Client: A tyrosine flanked by charged residues marks this site on bacterial shikimate kinase.

The target is: MKPLFLVGYMGCGKSTLGRKLARRLGVDFIDTDALVEEREGASVADVFRYEGEERFREAERRVLDEVIAGASFAVVSTGGGLPTWRDNMPCMNAVGHTVYLRRSPEQIARRLSPYGRRKRPRLQGLDDEQLVAFMRGDMAAREPFYAQASLVVDCDPMSDDELVEHIVQTFSDRG

The starting minibinder is: PEWLKKVAKKLDTLMRLALRHFDLDNKSAEEILEAYRTNPAVRKSINDVFADTYAFYLEEKAAQ

Backbone model:
Amino acid sequence: MKPLFLVGYMGCGKSTLGRKLARRLGVDFIDTDALVEEREGASVADVFRYEGEERFREAERRVLDEVIAGASFAVVSTGGGLPTWRDNMPCMNAVGHTVYLRRSPEQIARRLSPYGRRKRPRLQGLDDEQLVAFMRGDMAAREPFYAQASLVVDCDPMSDDELVEHIVQTFSDRG
Amino acid sequence: PEWLKKVAKKLDTLMRLALRHFDLDNKSAEEILEAYRTNPAVRKSINDVFADTYAFYLEEKAAQ
Repeated sequence: MKPLFLVGYMGCGKSTLGRKLARRLGVDFIDTDALVEEREGASVADVFRYEGEERFREAERRVLDEVIAGASFAVVSTGGGLPTWRDNMPCMNAVGHTVYLRRSPEQIARRLSPYGRRKRPRLQGLDDEQLVAFMRGDMAAREPFYAQASLVVDCDPMSDDELVEHIVQTFSDRG
Repeated sequence: PEWLKKVAKKLDTLMRLALRHFDLDNKSAEEILEAYRTNPAVRKSINDVFADTYAFYLEEKAAQ
């Protein structure tokens, strides 16, 4: 059995859906952000803020390499920027299945809590319309990376339960 | 006390990250002080470490 990597923008549901999917499949759930925090001894926000984006992406790559080397069947939630760095998408596709959880910028904006907005400096000072516009542009820039996924799922019309069963059925058919 | 140890660890962690960003983590105290005096980005980052650590200290103190 091959690992399932969940990719997608912040707020797309990678962790929530990933835990449900792992439970449904009877496998481990791995979160690359949590592993970065464990390896760095600091929160991902602090690593990104103080050590900088390049060093953070290097830390993400090291964690990804560990997950790939472990070779266990698991559901892996990846940080939103991980797929955009170097050859991370091809590396994941070579050893497992990638699932792009695609949502509209409007739905992601509705899913972000006031707390989630405050944690992200790039989102500060934006009204709802400005937030959606910012996210639309940022998501468009990332789309070419996420679209390399072996399965692209349009999440907007589906419940979490429907999404889990759709993904399970897809990879049961692929064997 | 344990909560002050958490504050000290927070400071150490943030300083390590900040110094790594500027490739100062293996430099002498003199070299770090010179960078602080001459580089506004280093100065801002280190000042932010202390500001963030102080905010953490206040949160931990309030939780006692």

How do they meet?

Consultant: All structures and outcomes here are computed predictions, not measurements. That tyrosine, target Tyr50, touches binder Leu14 and Leu17 on helix 1, and Asp48, Val49 and Asp52 on helix 3. Salt bridges join binder Lys10 to target Asp46, binder Arg20 to target Glu40 and Glu51, binder Asp23 to target Arg55, and binder Asp48 and Asp52 to target Arg49.

Client: After p.Arg16Lys/p.Leu17Phe, how well does the binder bind?

Consultant: Far less well, by prediction. Originally, binder Arg16 hydrogen-bonds to the target's Glu40 backbone, and Leu17 nestles among target Asp46, Val47, Tyr50 and Glu51. The mutant cannot be placed reliably; lysine may be too short, or phenylalanine too bulky.

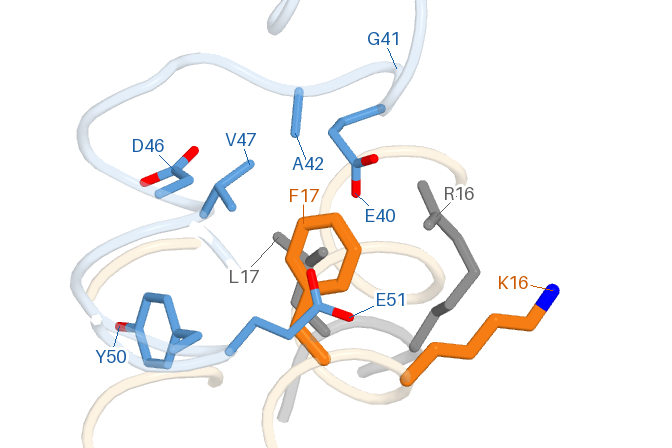
Binder p.Arg16Lys/p.Leu17Phe, old side chains gray and new orange, with target residues including Glu40 and Tyr50 in blue. Dashes in these pictures mark polar contacts in a single prediction; the discussion ignores those that don't recur across predictions.

Client: Does p.Leu17Asn/p.His21Phe weaken the interaction?

Consultant: Yes, the predicted weakening is large, leaving no dependable arrangement. Asparagine puts a polar group in leucine's packing spot, and phenylalanine cannot reproduce binder His21's hydrogen bond to the target's Glu51 backbone. Either could matter.

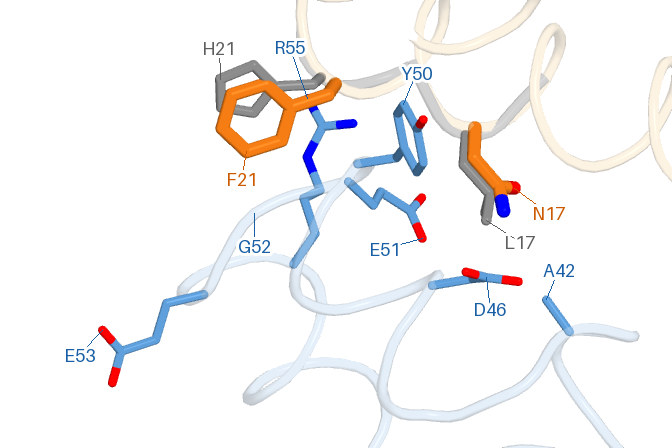
Binder p.Leu17Asn/p.His21Phe, overlaid on the earlier pose, near target Tyr50 and Glu51.

Client: Would p.Asp23Asn/p.Val42Phe help or hurt?

Consultant: It is predicted to help, and becomes the incumbent, the design that substitutions now build on. Binder loop residue 23 loses its bridge to target Arg55, while residue 42 on helix 3 has no stable target contact before or after. Binder Arg16 gains a hydrogen bond to the target's Gly41 backbone, but binder Arg20 and His21 lose contacts, so the improvement lacks a clear explanation.

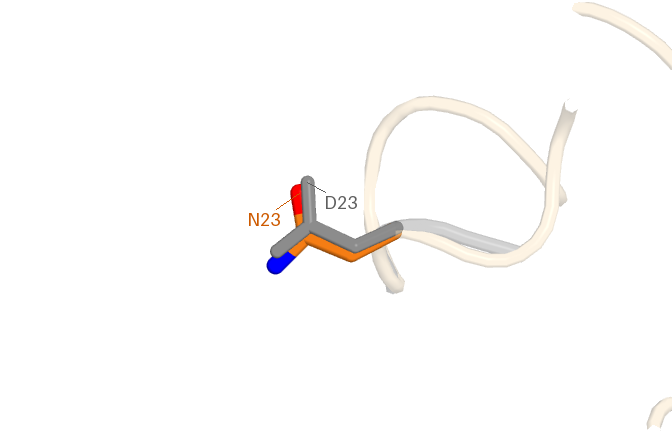
Binder p.Asp23Asn, the old binder overlaid on the new pose, with no target residue close enough to draw.

Client: Should p.Arg16Gln/p.His21Asn be avoided?

Consultant: Yes, predicted binding drops. Binder Asn21 still touches target Glu51 and adds packing and a hydrogen bond with Tyr50, but binder Gln16 loses arginine's bonds to the target's Glu40 and Gly41 backbone. That loss may outweigh the gain.

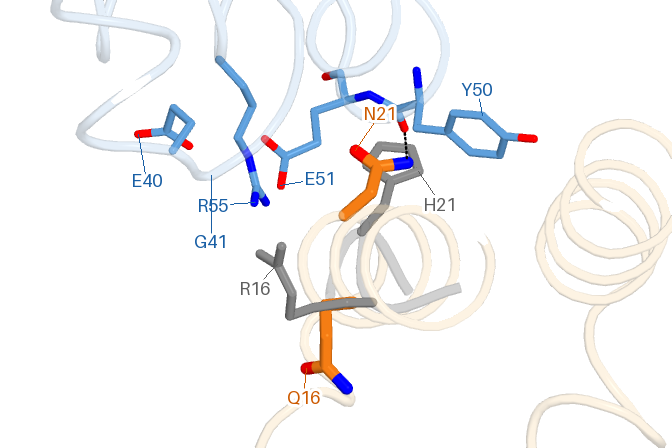
Binder p.Arg16Gln/p.His21Asn with target Glu40, Gly41, Tyr50 and Glu51.

Client: Predict the consequence of p.His21Lys/p.Asn26Asp/p.Ser45Glu for target engagement.

Consultant: Much weaker engagement is expected. In the incumbent, His21 rests on target Glu51, Ser45 grazes target Tyr50, and loop residue Asn26 has no lasting partner. With the mutant's placement uncertain, none of the new charges can be singled out.

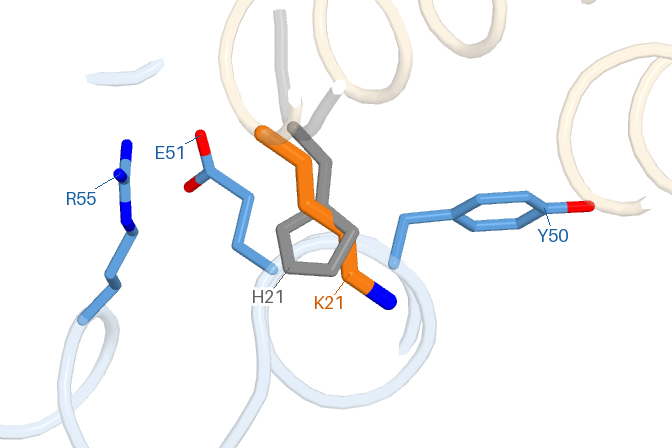
Binder p.His21Lys with target Tyr50, Glu51 and Arg55.

Client: After p.Leu14Met/p.Arg16Asn/p.Arg20His, does the binder attach better?

Consultant: No, it is predicted to attach far less well, without a trustworthy fit. Both arginines reaching target Glu40 become shorter, largely neutral residues, plausibly a poor match for that acidic patch. Methionine may also disturb packing on target Asp46 and Tyr50.

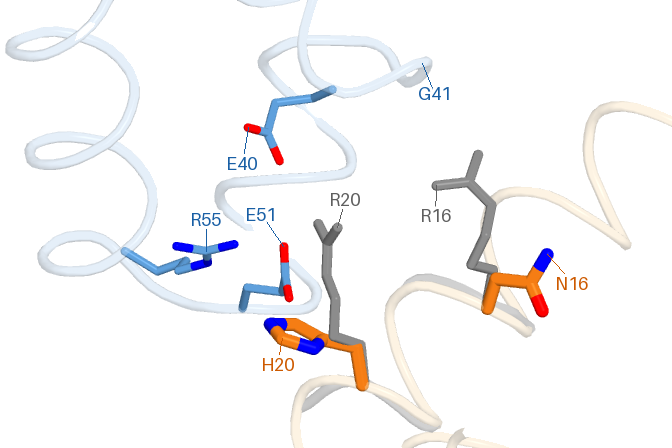
Binder p.Arg16Asn/p.Arg20His, overlaid on the earlier pose, near target Glu40 and Glu51.

Client: How well does p.Leu17Ala/p.Arg20Lys bind?

Consultant: Much less well in the prediction, which leaves its position unresolved. Alanine removes most of the side chain lying against target Ala42, Asp46 and Tyr50. Lysine keeps the charge but may not span target Glu40 and Glu51 as arginine does.

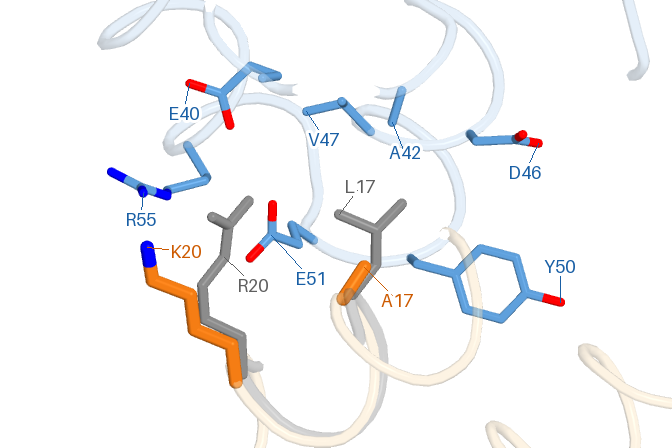
Binder p.Leu17Ala/p.Arg20Lys, overlaid on the earlier pose, near target Glu40, Tyr50 and Glu51.

Client: Does p.Thr13Arg/p.His21Lys weaken the interaction?

Consultant: Yes, greatly, as modelled. Binder Thr13 on helix 1 sits against target Ala42, whereas arginine only skims Gly41 and Ala42, perhaps too large to settle there. Binder Lys21 touches target Glu51 as histidine does, gaining no salt bridge.

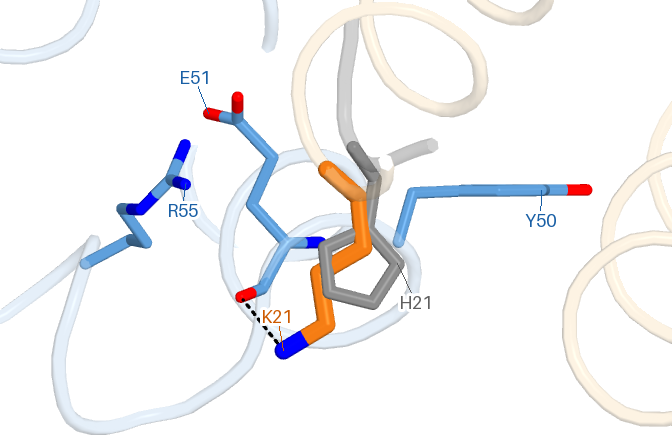
Binder p.His21Lys beside target Tyr50, Glu51 and Arg55.

Client: Would p.Leu14Arg/p.His21Gly help or hurt?

Consultant: Help, by prediction, and it becomes the incumbent. Binder Arg14 keeps leucine's packing on target Asp46 and Tyr50 and adds a salt bridge to Asp46; a long stem with a charged tip seems suited to both jobs. Binder Gly21 nearly lets go of target Glu51, while binder Arg20 and Asn23 gain hydrogen bonds with target Arg55, possibly because glycine makes room. Some other contacts lapse, and neither substitution is isolated.

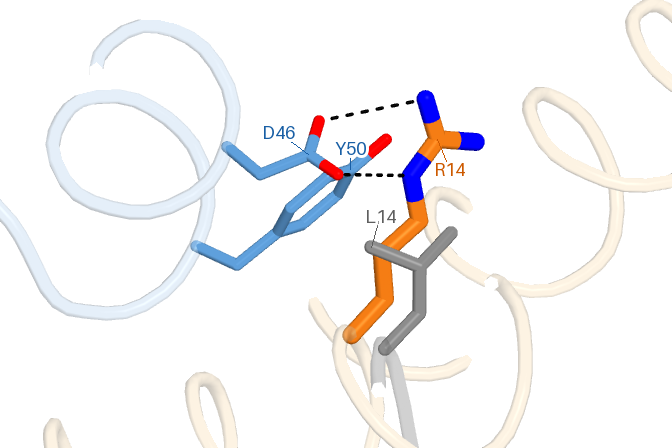
Binder p.Leu14Arg with target Asp46 and Tyr50.

Client: Should p.Arg14Lys/p.Val49Met be avoided?

Consultant: Yes, computed binding drops sharply. Both residues still touch target Tyr50, and lysine retains the bridge to target Asp46. However, binder Lys10 loses its own bridge, and binder Asp48 and Asp52 lose packing, suggesting that these conservative changes unsettle their neighbors.

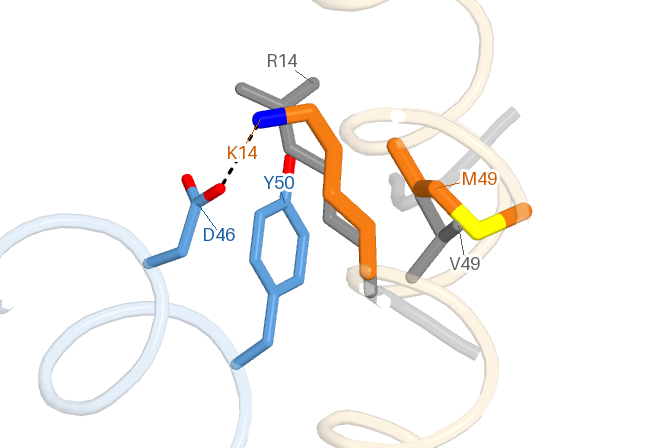
Binder p.Arg14Lys/p.Val49Met with target Asp46 and Tyr50.

Client: What does p.Asp12Glu/p.Ser45Leu/p.Ala55Glu mean for engagement?

Consultant: Stronger engagement is predicted, making this the incumbent. Binder Leu45 lies against target Tyr50, which serine only brushes. Hydrophobic cover for the ring is a plausible cause, though binder positions 12 and 55, without steady target contacts before or after, could contribute indirectly.

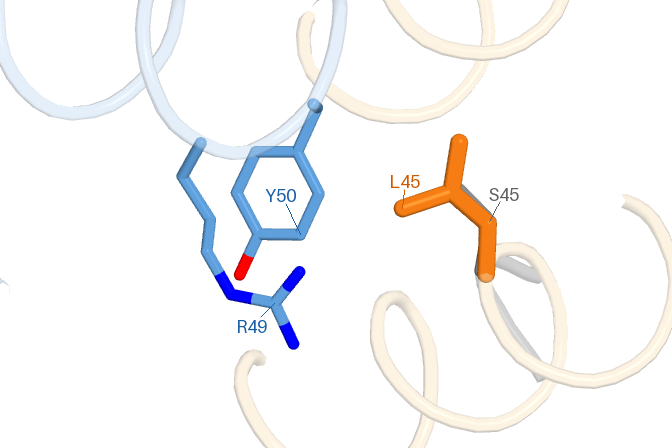
Binder p.Ser45Leu with target Arg49 and Tyr50.

Client: Does the binder attach better after p.Arg14Leu/p.Leu45Ser/p.Asp48Gly?

Consultant: No, modelled attachment is far poorer. Binder positions 14 and 48 lose their bridges to target Asp46 and Arg49 respectively, and serine hardly reaches target Tyr50. New backbone hydrogen bonds to that tyrosine apparently cannot compensate.

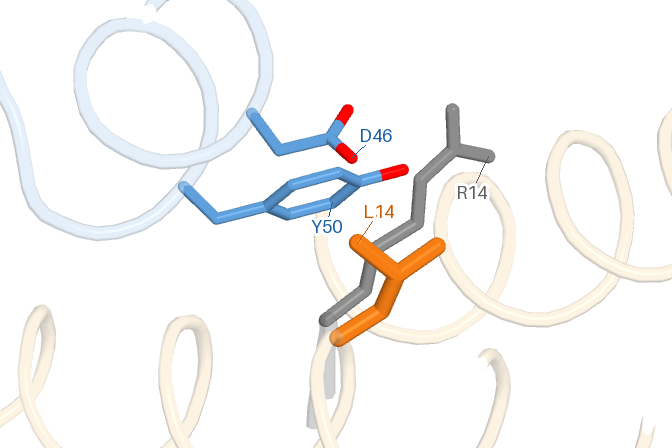
Binder p.Arg14Leu with target Asp46 and Tyr50.

Client: How well does p.Arg14Glu/p.Asp48Tyr bind?

Consultant: Far less well is the expectation, and no credible complex emerges. Glutamate would face target Asp46 with a like charge, and tyrosine cannot replace the salt bridge to target Arg49, so lost charge pairing is the likely reason.

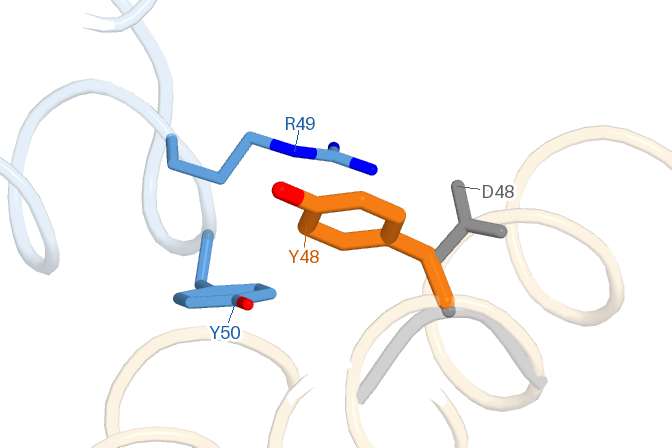
Binder p.Asp48Tyr, overlaid on the earlier pose, near target Arg49 and Tyr50.

Client: Does p.Gly21Arg/p.Leu45Asp weaken the interaction?

Consultant: Yes, it is predicted to. Binder Arg21 meets target Glu51 more fully than glycine, but binder Asp45 gives up leucine's contact with target Tyr50. A short, charged side chain probably makes poor cover for the ring.

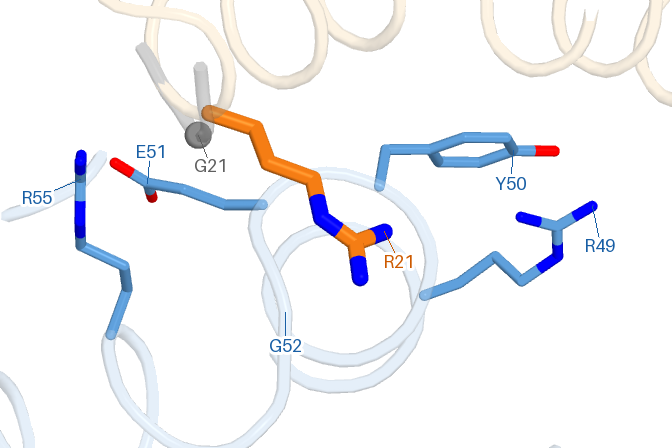
Binder p.Gly21Arg with target Arg49, Tyr50, Glu51 and Arg55.

Client: Would p.Arg14Leu/p.Gly21Arg help or hurt?

Consultant: Hurt, and badly, in the prediction. Binder Leu14 keeps the packing but loses the bridge to target Asp46, while binder Arg21 touches target Glu51 and hydrogen-bonds to the Arg49 backbone. The previous mutant also carries Arg21 and suffers less, which points toward the lost bridge without proving it.

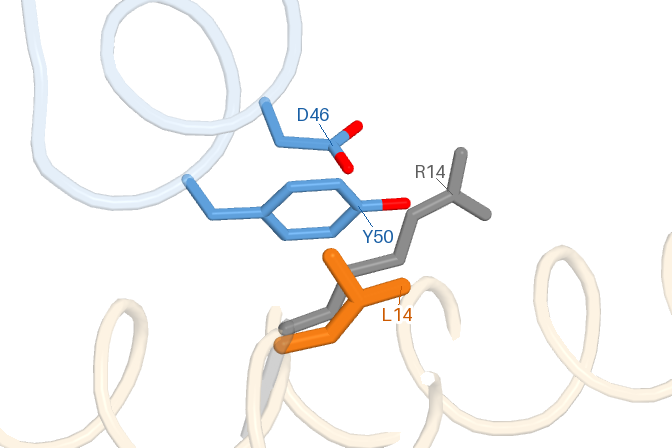
Binder p.Arg14Leu beside target Asp46 and Tyr50.

Client: Should p.Arg16Gln/p.Val49Arg be avoided?

Consultant: Yes, expected binding falls steeply, and the binder's placement is uncertain. Glutamine may miss the target's Glu40 backbone, while arginine replaces a compact contact on target Tyr50 with a long side chain that target Arg49 could repel.

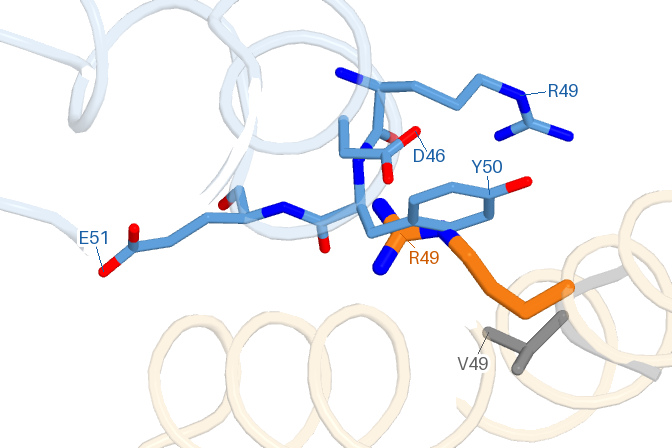
Binder p.Val49Arg, overlaid on the earlier pose, near target Arg49 and Tyr50.

Client: Predict how p.Arg20Asn/p.Asp48Ser affects engagement.

Consultant: Computed engagement is much weaker, with no reliable geometry. Short, neutral residues presumably forfeit salt bridges from both helices: binder Arg20's to target Glu40 and Glu51, and binder Asp48's to target Arg49.

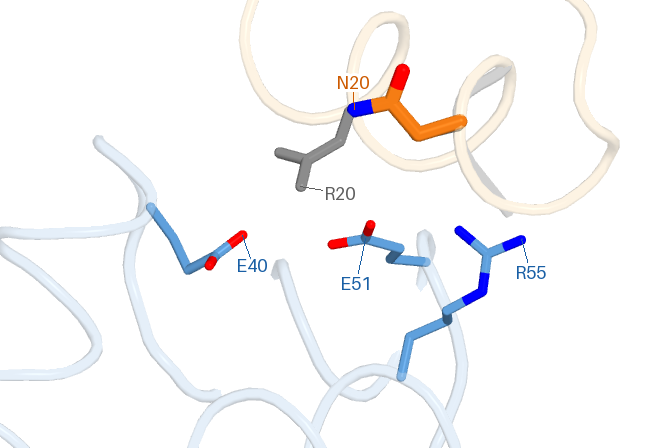
Binder p.Arg20Asn, overlaid on the earlier pose, near target Glu40, Glu51 and Arg55.

Client: After p.Lys10Leu/p.Val49Phe, does the binder attach better?

Consultant: No, it is predicted to attach less well. Binder Phe49 contacts target Tyr50 as valine does, but Leu10 on helix 1 loses lysine's bridge to target Asp46, and binder Asp48 loses packing against target Arg49. Either loss could contribute.

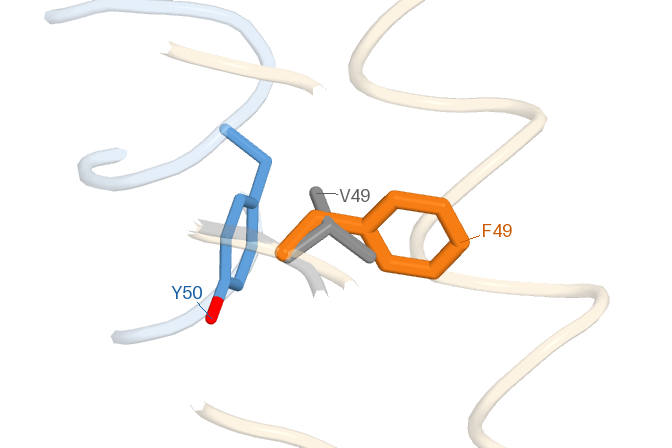
Binder p.Val49Phe with target Tyr50.

Client: Which design is best overall?

Consultant: The incumbent carrying p.Asp12Glu/p.Leu14Arg/p.His21Gly/p.Asp23Asn/p.Val42Phe/p.Ser45Leu/p.Ala55Glu, predicted to bind far better than the start, with a confidently modelled interface.

Its sequence is: PEWLKKVAKKLETRMRLALRGFNLDNKSAEEILEAYRTNPAFRKLINDVFADTYEFYLEEKAAQ

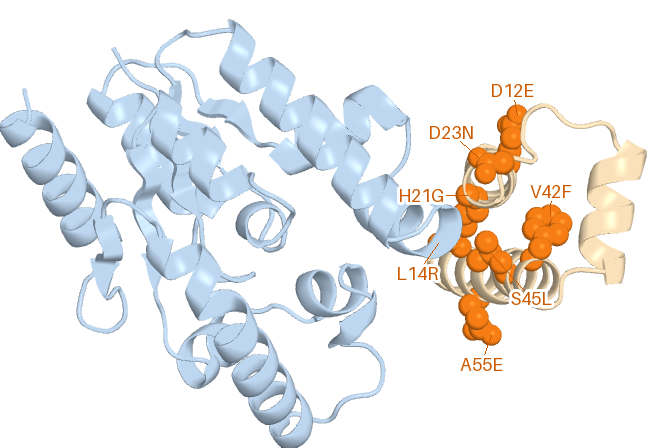
The final complex, target pale blue and binder pale orange, with side chains that differ from the start as orange spheres.

Client: What does this target want from a binder?

Consultant: The predictions favor hydrophobic cover around target Tyr50, from binder Leu17, Leu45 and Val49, surrounded by complementary charges. On binder helix 1, they favor Lys10 and Arg14 facing target Asp46, compact Thr13 against target Ala42, Arg16 reaching the target's Glu40 backbone, and Arg20 spanning target Glu40 and Glu51. On helix 3, they favor acidic Asp48 and Asp52 facing target Arg49. Binder position 21 can be as small as glycine.

They disfavor shortening those arginines, removing the charges paired with target Asp46 and Arg49, and putting polar residues at binder positions 17, 45 or 49. Larger hydrophobic residues at 17 or 49 also appear only in poorer mutants. Since every mutant combines substitutions, each single-position preference remains an inference.